A nanobody against the RRM domain of RNA-binding protein 12

The surface this nanobody covers is formed mainly by two helices rich in acidic residues and a loop that carries two tyrosines. It belongs to an RNA recognition motif (RRM) domain of RNA-binding protein 12 from Pongo abelii. All structures and binding outcomes described here are computed, not measured.

Target sequence: GPTVIKVQNMPFTVSIDEILDFFYGYQVIPGSVCLKYNEKGMPTGEAMVAFESRDEATAAVIDLNDRPIGSRKVNLY

Starting nanobody: EVQLVESGGGLVQPGGSLRLSCAASGFTLSDIATSWVRQAPGKGLEWIGRIYAKGITIYNPSLKSLVTISRDNSKNTLYLQMNSLRAEDTATYYCARNGRVLYPGGNAYDIWGQGTTVTVSS

The predicted pose of the binder on its target:
């Protein structure tokens, strides 16, 4: 079933499109990208993203952890 | 120019084996996910499996016992080994580079090969 991962250390200016491009070729569930905001409504550089299965999520984490969005290396859990 | 070219199709008897090849040019197979897909005559597309940048393979569960996907990075070539072939495995087999998934249940491929035809018949 669907598996959610956390994405951290993204630029505060990241767009949904940039996140989807980062996962290009991986089986992200469309519409599942959830950006995290703090109490002041400001981006935290974090998101939750869902994948079609645990195996698909694991493939993405292994391949893409520490890869950049913009100038920042993102962490995937 | 980005290109995928399949080869290795042909006539094979039931119970036989066949290895298909997919040569990539214009991009590196170890940088992006690539999939095998087939289309039987008069049928829709059926996903067989995919291989990711670091070699993780994921298969259609209904075909997992019959197929093995591998990749030779030095030749930039993807392989599909098929065993215990049956008449229902008659199809055109394509390799395709994975693209961006745009909707539930969809699987967008941005580059396709021309296909190679496998006929399983006695």
């Amino acid at each position: 079933g669907p598996t959610v991962i956390k994405v951290q250390n993204m630029p505060f200016t990241v767009s949904i499109d940039e996140i989807l491009d980062f996962f290009y070729g991986y089986q992200v569930i469309p519409g599942s990208v959830c950006l995290k905001y703090n109490e002041k409504g400001m981006p935290t550089g974090e998101a939750m993203v869902a994948f079609e299965s645990r195996d698909e999520a694991t493939a993405a984490v292994i391949d893409l952890n520490d890869r950049p969005i913009g100038s920042r290396k993102v962490n995937l859990y | 120019e980005v290109q995928l070219v399949e080869s290795g199709g042909g006539l094979v008897q039931p119970g036989g084996s066949l290895r298909l090849s997919c040569a990539a040019s214009g991009f590196t197979l170890s940088d992006i996910a690539t999939s095998w897909v087939r289309q039987a005559p008069g049928k829709g597309l059926e996903w067989i499996g995919r291989i990711y940048a670091k070699g993780i393979t994921i298969y259609n569960p209904s075909l997992k016992s019959l197929v093995t996907i591998s990749r030779d990075n030095s030749k930039n070539t993807l392989y599909l080994q098929m065993n215990s072939l049956r008449a229902e495995d008659t199809a055109t087999y394509y390799c395709a580079r994975n693209g961006r998934v745009l909707y539930p249940g969809g699987n967008a491929y941005d580059i396709w090969g021309q296909g190679t035809t496998v006929t399983v018949s006695s």

Residues are numbered sequentially along each chain, without an antibody numbering scheme. Every edit is in the binder. Each mutant is built from, and compared with, the best design so far, called the reference.

1. Against the reference, the Y52->N mutant loses heavily on predicted affinity. In CDR2, Y52 lies against target Y26, E56 and A59 and hydrogen-bonds to E56. With asparagine, no reliable complex emerges. Asparagine can still form hydrogen bonds, but it probably lacks the reach and broad surface of the ring.

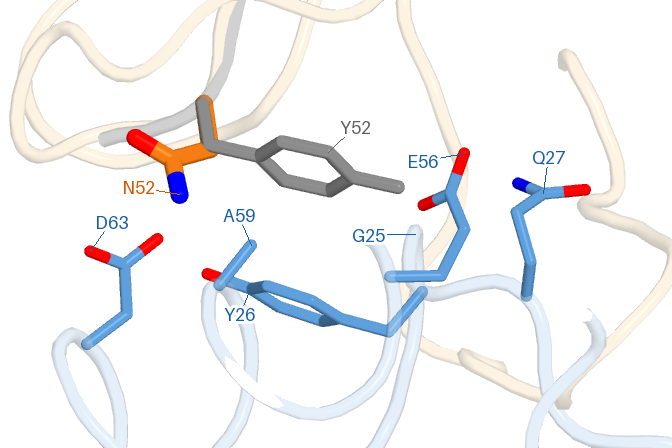
Y52->N overlaid on the reference pose near target Y26, E56 and A59, with the old side chain gray, the new one orange and target residues blue. Each close-up shows one of several predicted models, with close polar atoms joined by dashes; the discussion ignores those that don't recur across predictions.

2. Consider R50->H. The predicted affinity falls far below that of the reference. R50, in CDR2, forms a salt bridge with target E56 and rests against target Q27. Histidine is shorter and mostly uncharged, so it is unlikely to replace that bridge, and the mutant cannot be placed on the target with confidence.

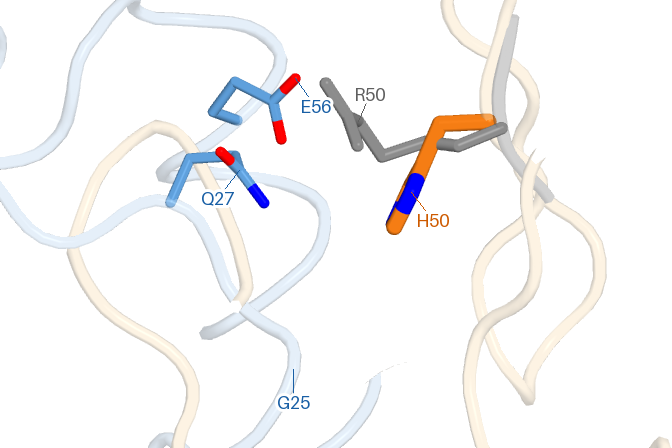
R50->H overlaid on the reference pose, with target G25, Q27 and E56.

3. Modelling K54->F suggests poorer binding. K54, in CDR2, lies along target I62 and D63, hydrogen-bonding to the backbone of I62 and, through its own backbone, to D63. The mutant's position is uncertain. A rigid ring with no hydrogen-bond donor may suit this part of the helix less well than flexible lysine.

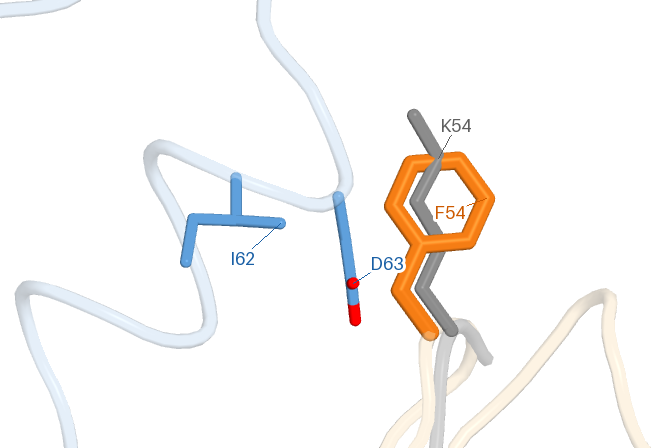
K54->F beside target I62 and D63.

4. For this binder, I58->N is predicted to hinder binding severely. I58, in CDR2, packs against target D55 and E56, whereas the mutant has no well-defined binding mode. Even acidic residues offer carbon atoms to pack against, and isoleucine plausibly covers them better than a small polar amide does.

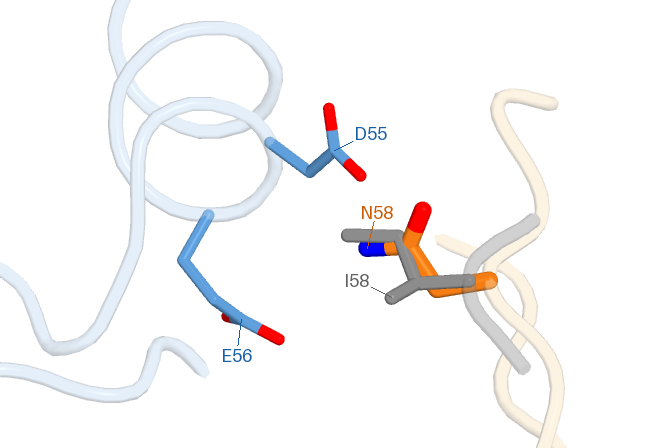
I58->N beside target D55 and E56.

5. In the modelled complex, the D110->F mutant binds far less favorably than the reference. D110, in CDR3, touches target Y24 and hydrogen-bonds to it. No dependable pose is found with phenylalanine. A carboxylate is a good partner for a tyrosine hydroxyl, so the lost bond, the added bulk or both may be responsible.

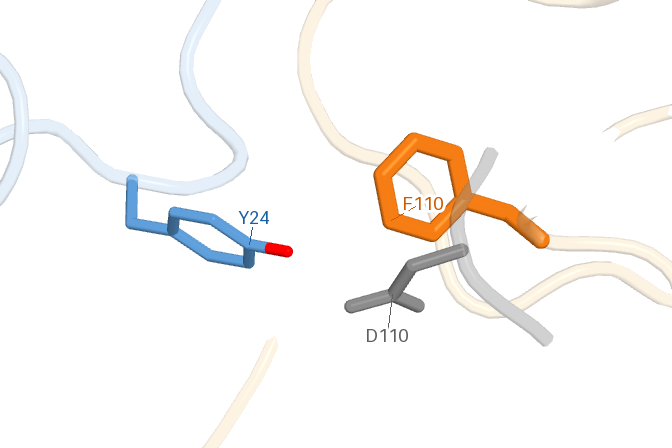
D110->F overlaid on the reference pose, with target Y24.

6. The binding prediction for I56->W is a large loss. Binder I56, in CDR2, sits on target A59 and I62, a small hydrophobic patch on an acidic helix. The mutant yields no convincing complex. Tryptophan is also hydrophobic, but it is probably too large for the space.

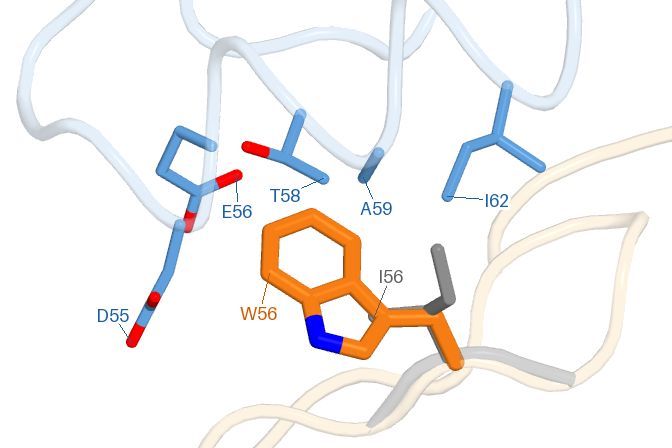
I56->W overlaid on the reference pose, near target E56, A59 and I62.

7. The A33->P mutant wins against the reference on predicted affinity. In CDR1, A33 only grazes target G25, while proline packs against both G25 and Y26. Elsewhere, binder A53 gains packing on target D63, and binder Y52 stops packing on target E56 but keeps its hydrogen bond there. The proline ring seems to fill space beside the target loop, and it may also stiffen CDR1. This mutant becomes the reference.

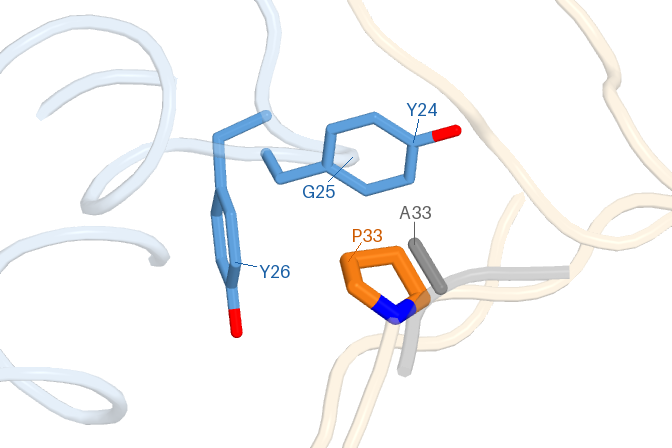
A33->P beside target Y24, G25 and Y26.

8. Consider R50->K, G99->Q and R100->H together. Predicted affinity is greatly lowered. In the reference, R50 pairs with target E56, and G99 in CDR3 makes a backbone-to-backbone hydrogen bond with target G25. Its neighbor R100 forms salt bridges with target D17 and D21 while lying against L20 and Y24. The mutant has no reliable pose. Histidine would probably forfeit those bridges, and glutamine could crowd the backbone contact, but the loss cannot be assigned to any one of the three edits.

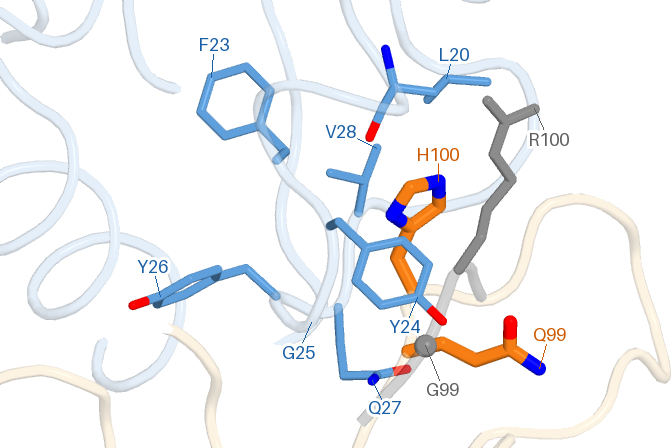
R100->H and G99->Q near target L20, Y24 and G25.

9. Modelling A53->K, K54->N and P104->W suggests much poorer binding. A53 and K54 both touch target D63 and hydrogen-bond to it through their backbones. K54 also covers target I62, and P104 in CDR3 rests on target P30. With no trustworthy structure for the mutant, reduced packing on the helix and an oversized ring at the loop are both possible causes.

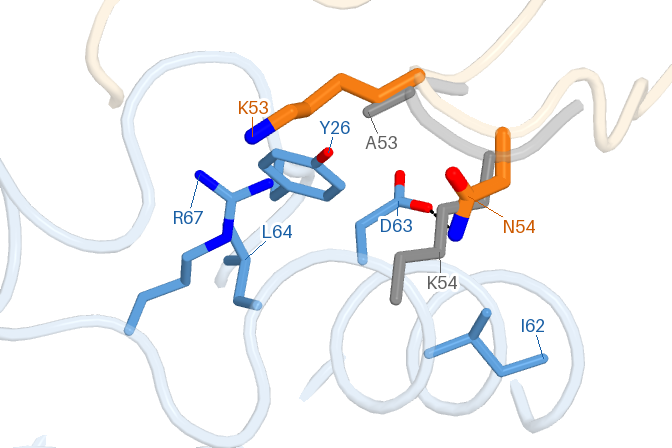
A53->K and K54->N near target I62, D63 and R67.

10. Y52->K is expected to hinder binding greatly. In the current reference, Y52 packs against target Y26 and A59 and hydrogen-bonds to E56. Lysine could in principle pair with that glutamate, yet the mutant finds no settled position. Taken with the asparagine mutant, this suggests that a polar or charged group cannot stand in for the ring.

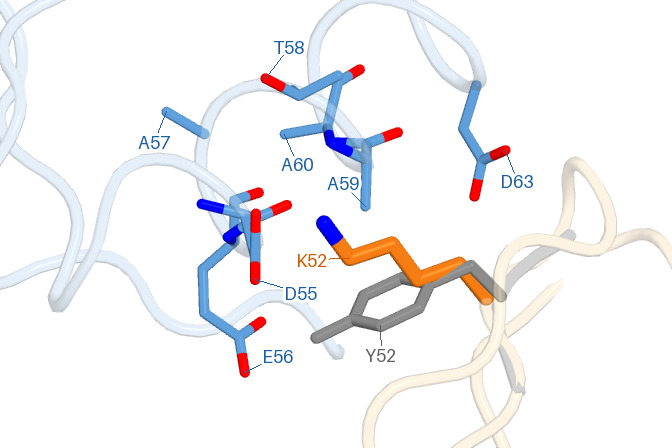
Y52->K overlaid on the reference pose, near target E56, A59 and D63.

11. The mutant with I32->V, G99->I and R100->H is computed to bind far less favorably than the reference. I32, in CDR1, leans on target Y24, close to where binder G99 meets the target backbone and binder R100 reaches target D17 and D21. The new contacts cannot be read with confidence. This mutant shares R100->H and the loss of G99 with mutant 8, which casts suspicion on that pair without separating their effects.

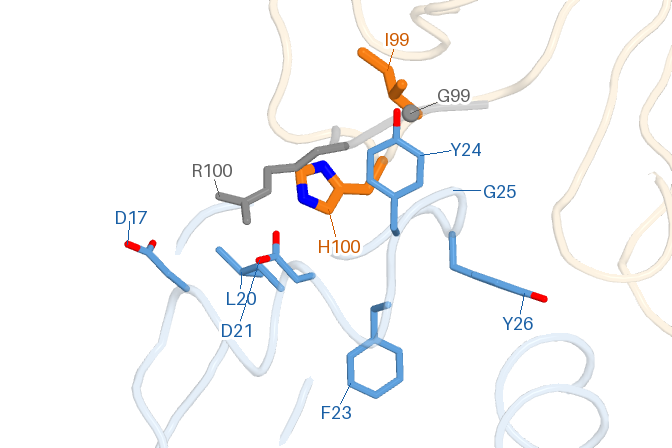
R100->H and G99->I near target D17, D21, Y24 and G25.

12. The binding prediction for S30->G, Y52->H and I58->L is a loss. Binder position 30 has no steady target contact before or after. H52 keeps the tyrosine's contacts with target Y26 and A59 and the hydrogen bond to E56, and it adds packing on E56. L58 still touches target D55 but loses E56. Histidine preserves a pose where asparagine and lysine do not, consistent with a preference for a ring. Its smaller size or the different branching of leucine may cost affinity, and an indirect effect of the glycine cannot be excluded.

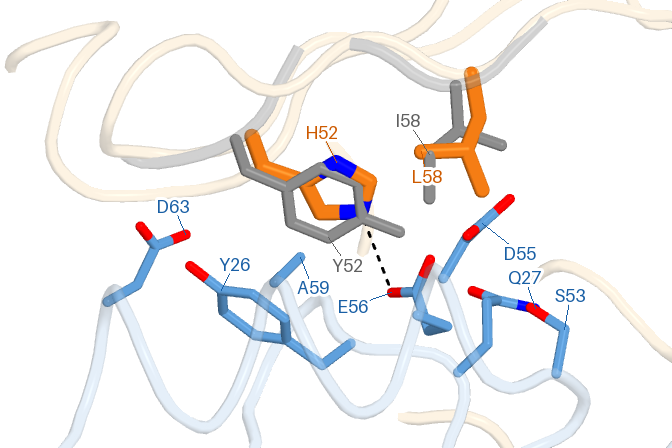
Y52->H and I58->L near target Y26, D55, E56 and A59.

13. Against the reference, the R50->E mutant loses by a wide margin on predicted affinity. The edit puts a negative charge where arginine pairs with target E56, and no credible complex results. Repulsion is a likely contributor, although the histidine mutant suggests that losing the long cationic side chain is already costly.

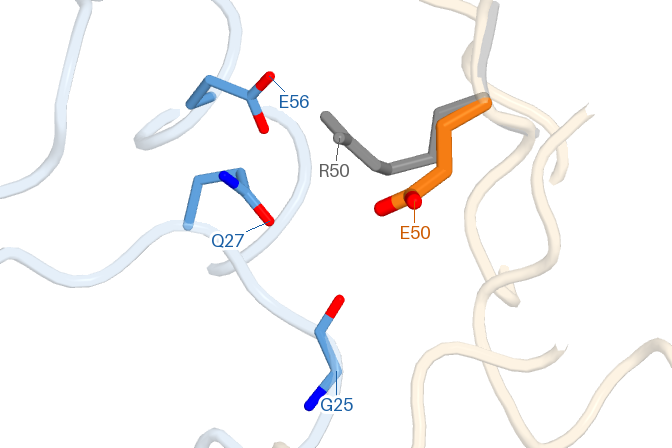
R50->E overlaid on the reference pose, with target G25, Q27 and E56.

14. Consider D31->T, G106->S and N107->D. Relative to the reference, predicted affinity is raised. Both before and after, position 31 in CDR1 only brushes target R67, and positions 106 and 107 in CDR3 hardly reach target Q27. Binder P104 gains packing on target I29, while binder N98 loses its hydrogen bond to the backbone of target G25. These contacts do not clearly explain the gain. All three edits pass into the new reference.

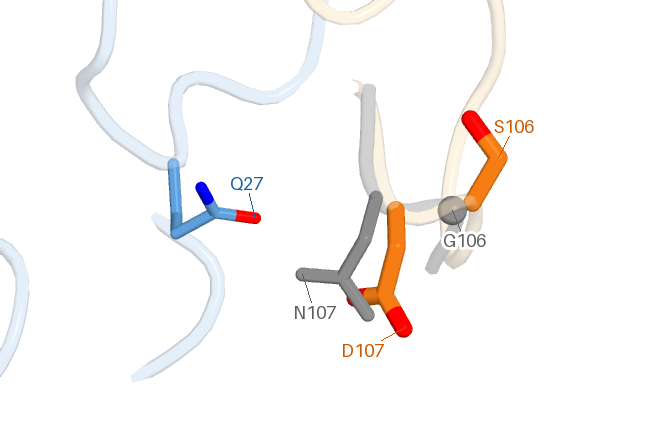
G106->S and N107->D beside target Q27.

15. Modelling I32->V, R50->S and R100->A points to much weaker binding. Valine trims a side chain that touches target Y24. Serine and alanine cannot make the arginines' salt bridges to target E56, D17 and D21, and the mutant's placement is unresolved. Losing charge pairs on both helices is a plausible cause, though the edits are not tested separately.

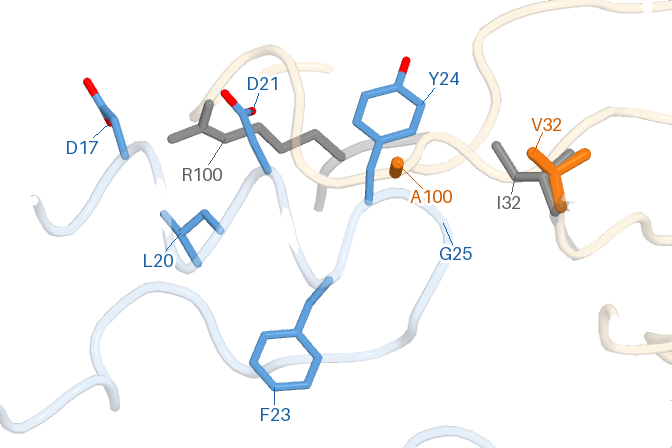
R100->A and I32->V overlaid on the reference pose, near target D17, D21 and Y24.

16. Together, P33->S, V101->R and Y103->F are predicted to hinder binding strongly. P33 fits against target G25 and Y26. In CDR3, V101 lies on target Q27 and P30, and Y103 makes only glancing contact with P30. The mutant gives no dependable structure. Removing the proline may undo its earlier benefit, and arginine may not fit where compact valine sits, but the share of each edit is unknown.

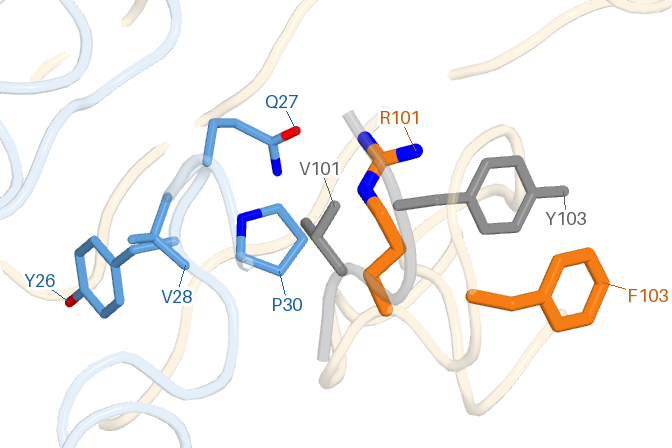
V101->R and Y103->F overlaid on the reference pose, near target Q27, V28 and P30.

17. In the modelled complex, the A53->L mutant binds more favorably than the reference. Like alanine, leucine packs against target D63 and hydrogen-bonds to it through the backbone. Binder N98 also regains its hydrogen bond to the backbone of target G25. The larger side chain may cover the helix more fully or subtly reseat the binder, though its own contact partner is unchanged. The edit is kept.

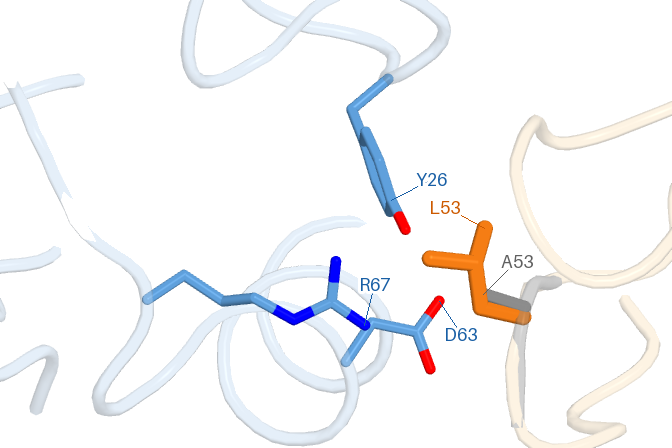
A53->L near target Y26, D63 and R67.

The best design in the series is mutant 17, which carries D31->T, A33->P, A53->L, G106->S and N107->D. It is predicted to bind far better than the start, and its interface is modelled with confidence.

Final nanobody: EVQLVESGGGLVQPGGSLRLSCAASGFTLSTIPTSWVRQAPGKGLEWIGRIYLKGITIYNPSLKSLVTISRDNSKNTLYLQMNSLRAEDTATYYCARNGRVLYPGSDAYDIWGQGTTVTVSS

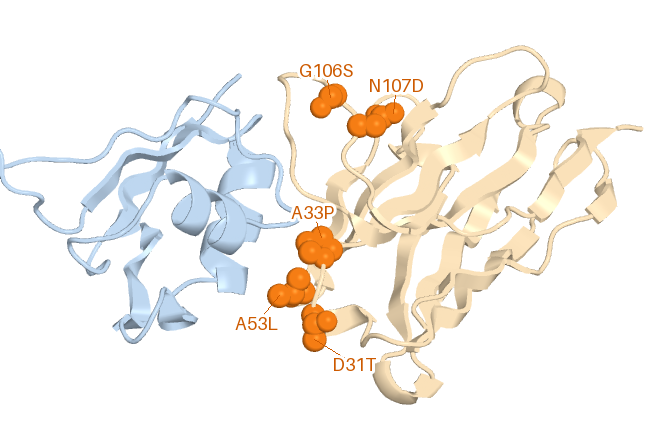
The final complex, with the target pale blue, the binder pale orange and the side chains that differ from the start as orange spheres.

Against this target, the predictions favor a binder that meets each acidic helix with a long, positive side chain: R50 for target E56, and R100 for target D17 and D21. The case for R50 is firmer, because R100 is only ever changed alongside other residues. Along the helix from target D55 to D63, they favor a hydrogen-bonding aromatic ring at binder position 52, preferably tyrosine, with isoleucines at 56 and 58, leucine at 53 and lysine at 54.

On the target loop from Y24 to P30, the favored binder has a compact proline at 33 and an aspartate at 110 to hydrogen-bond with target Y24. It also keeps N98 and G99 against the backbone of target G25, and V101 and P104 on target P30, though none of these is tested alone. Binder T31, S106 and D107 lie at the rim and are supported only as a group. The changes to avoid, by these predictions, are removing or reversing the arginine charges, giving up the ring at 52, putting a small polar residue at 58, and placing bulky aromatics at 54, 56 or 110.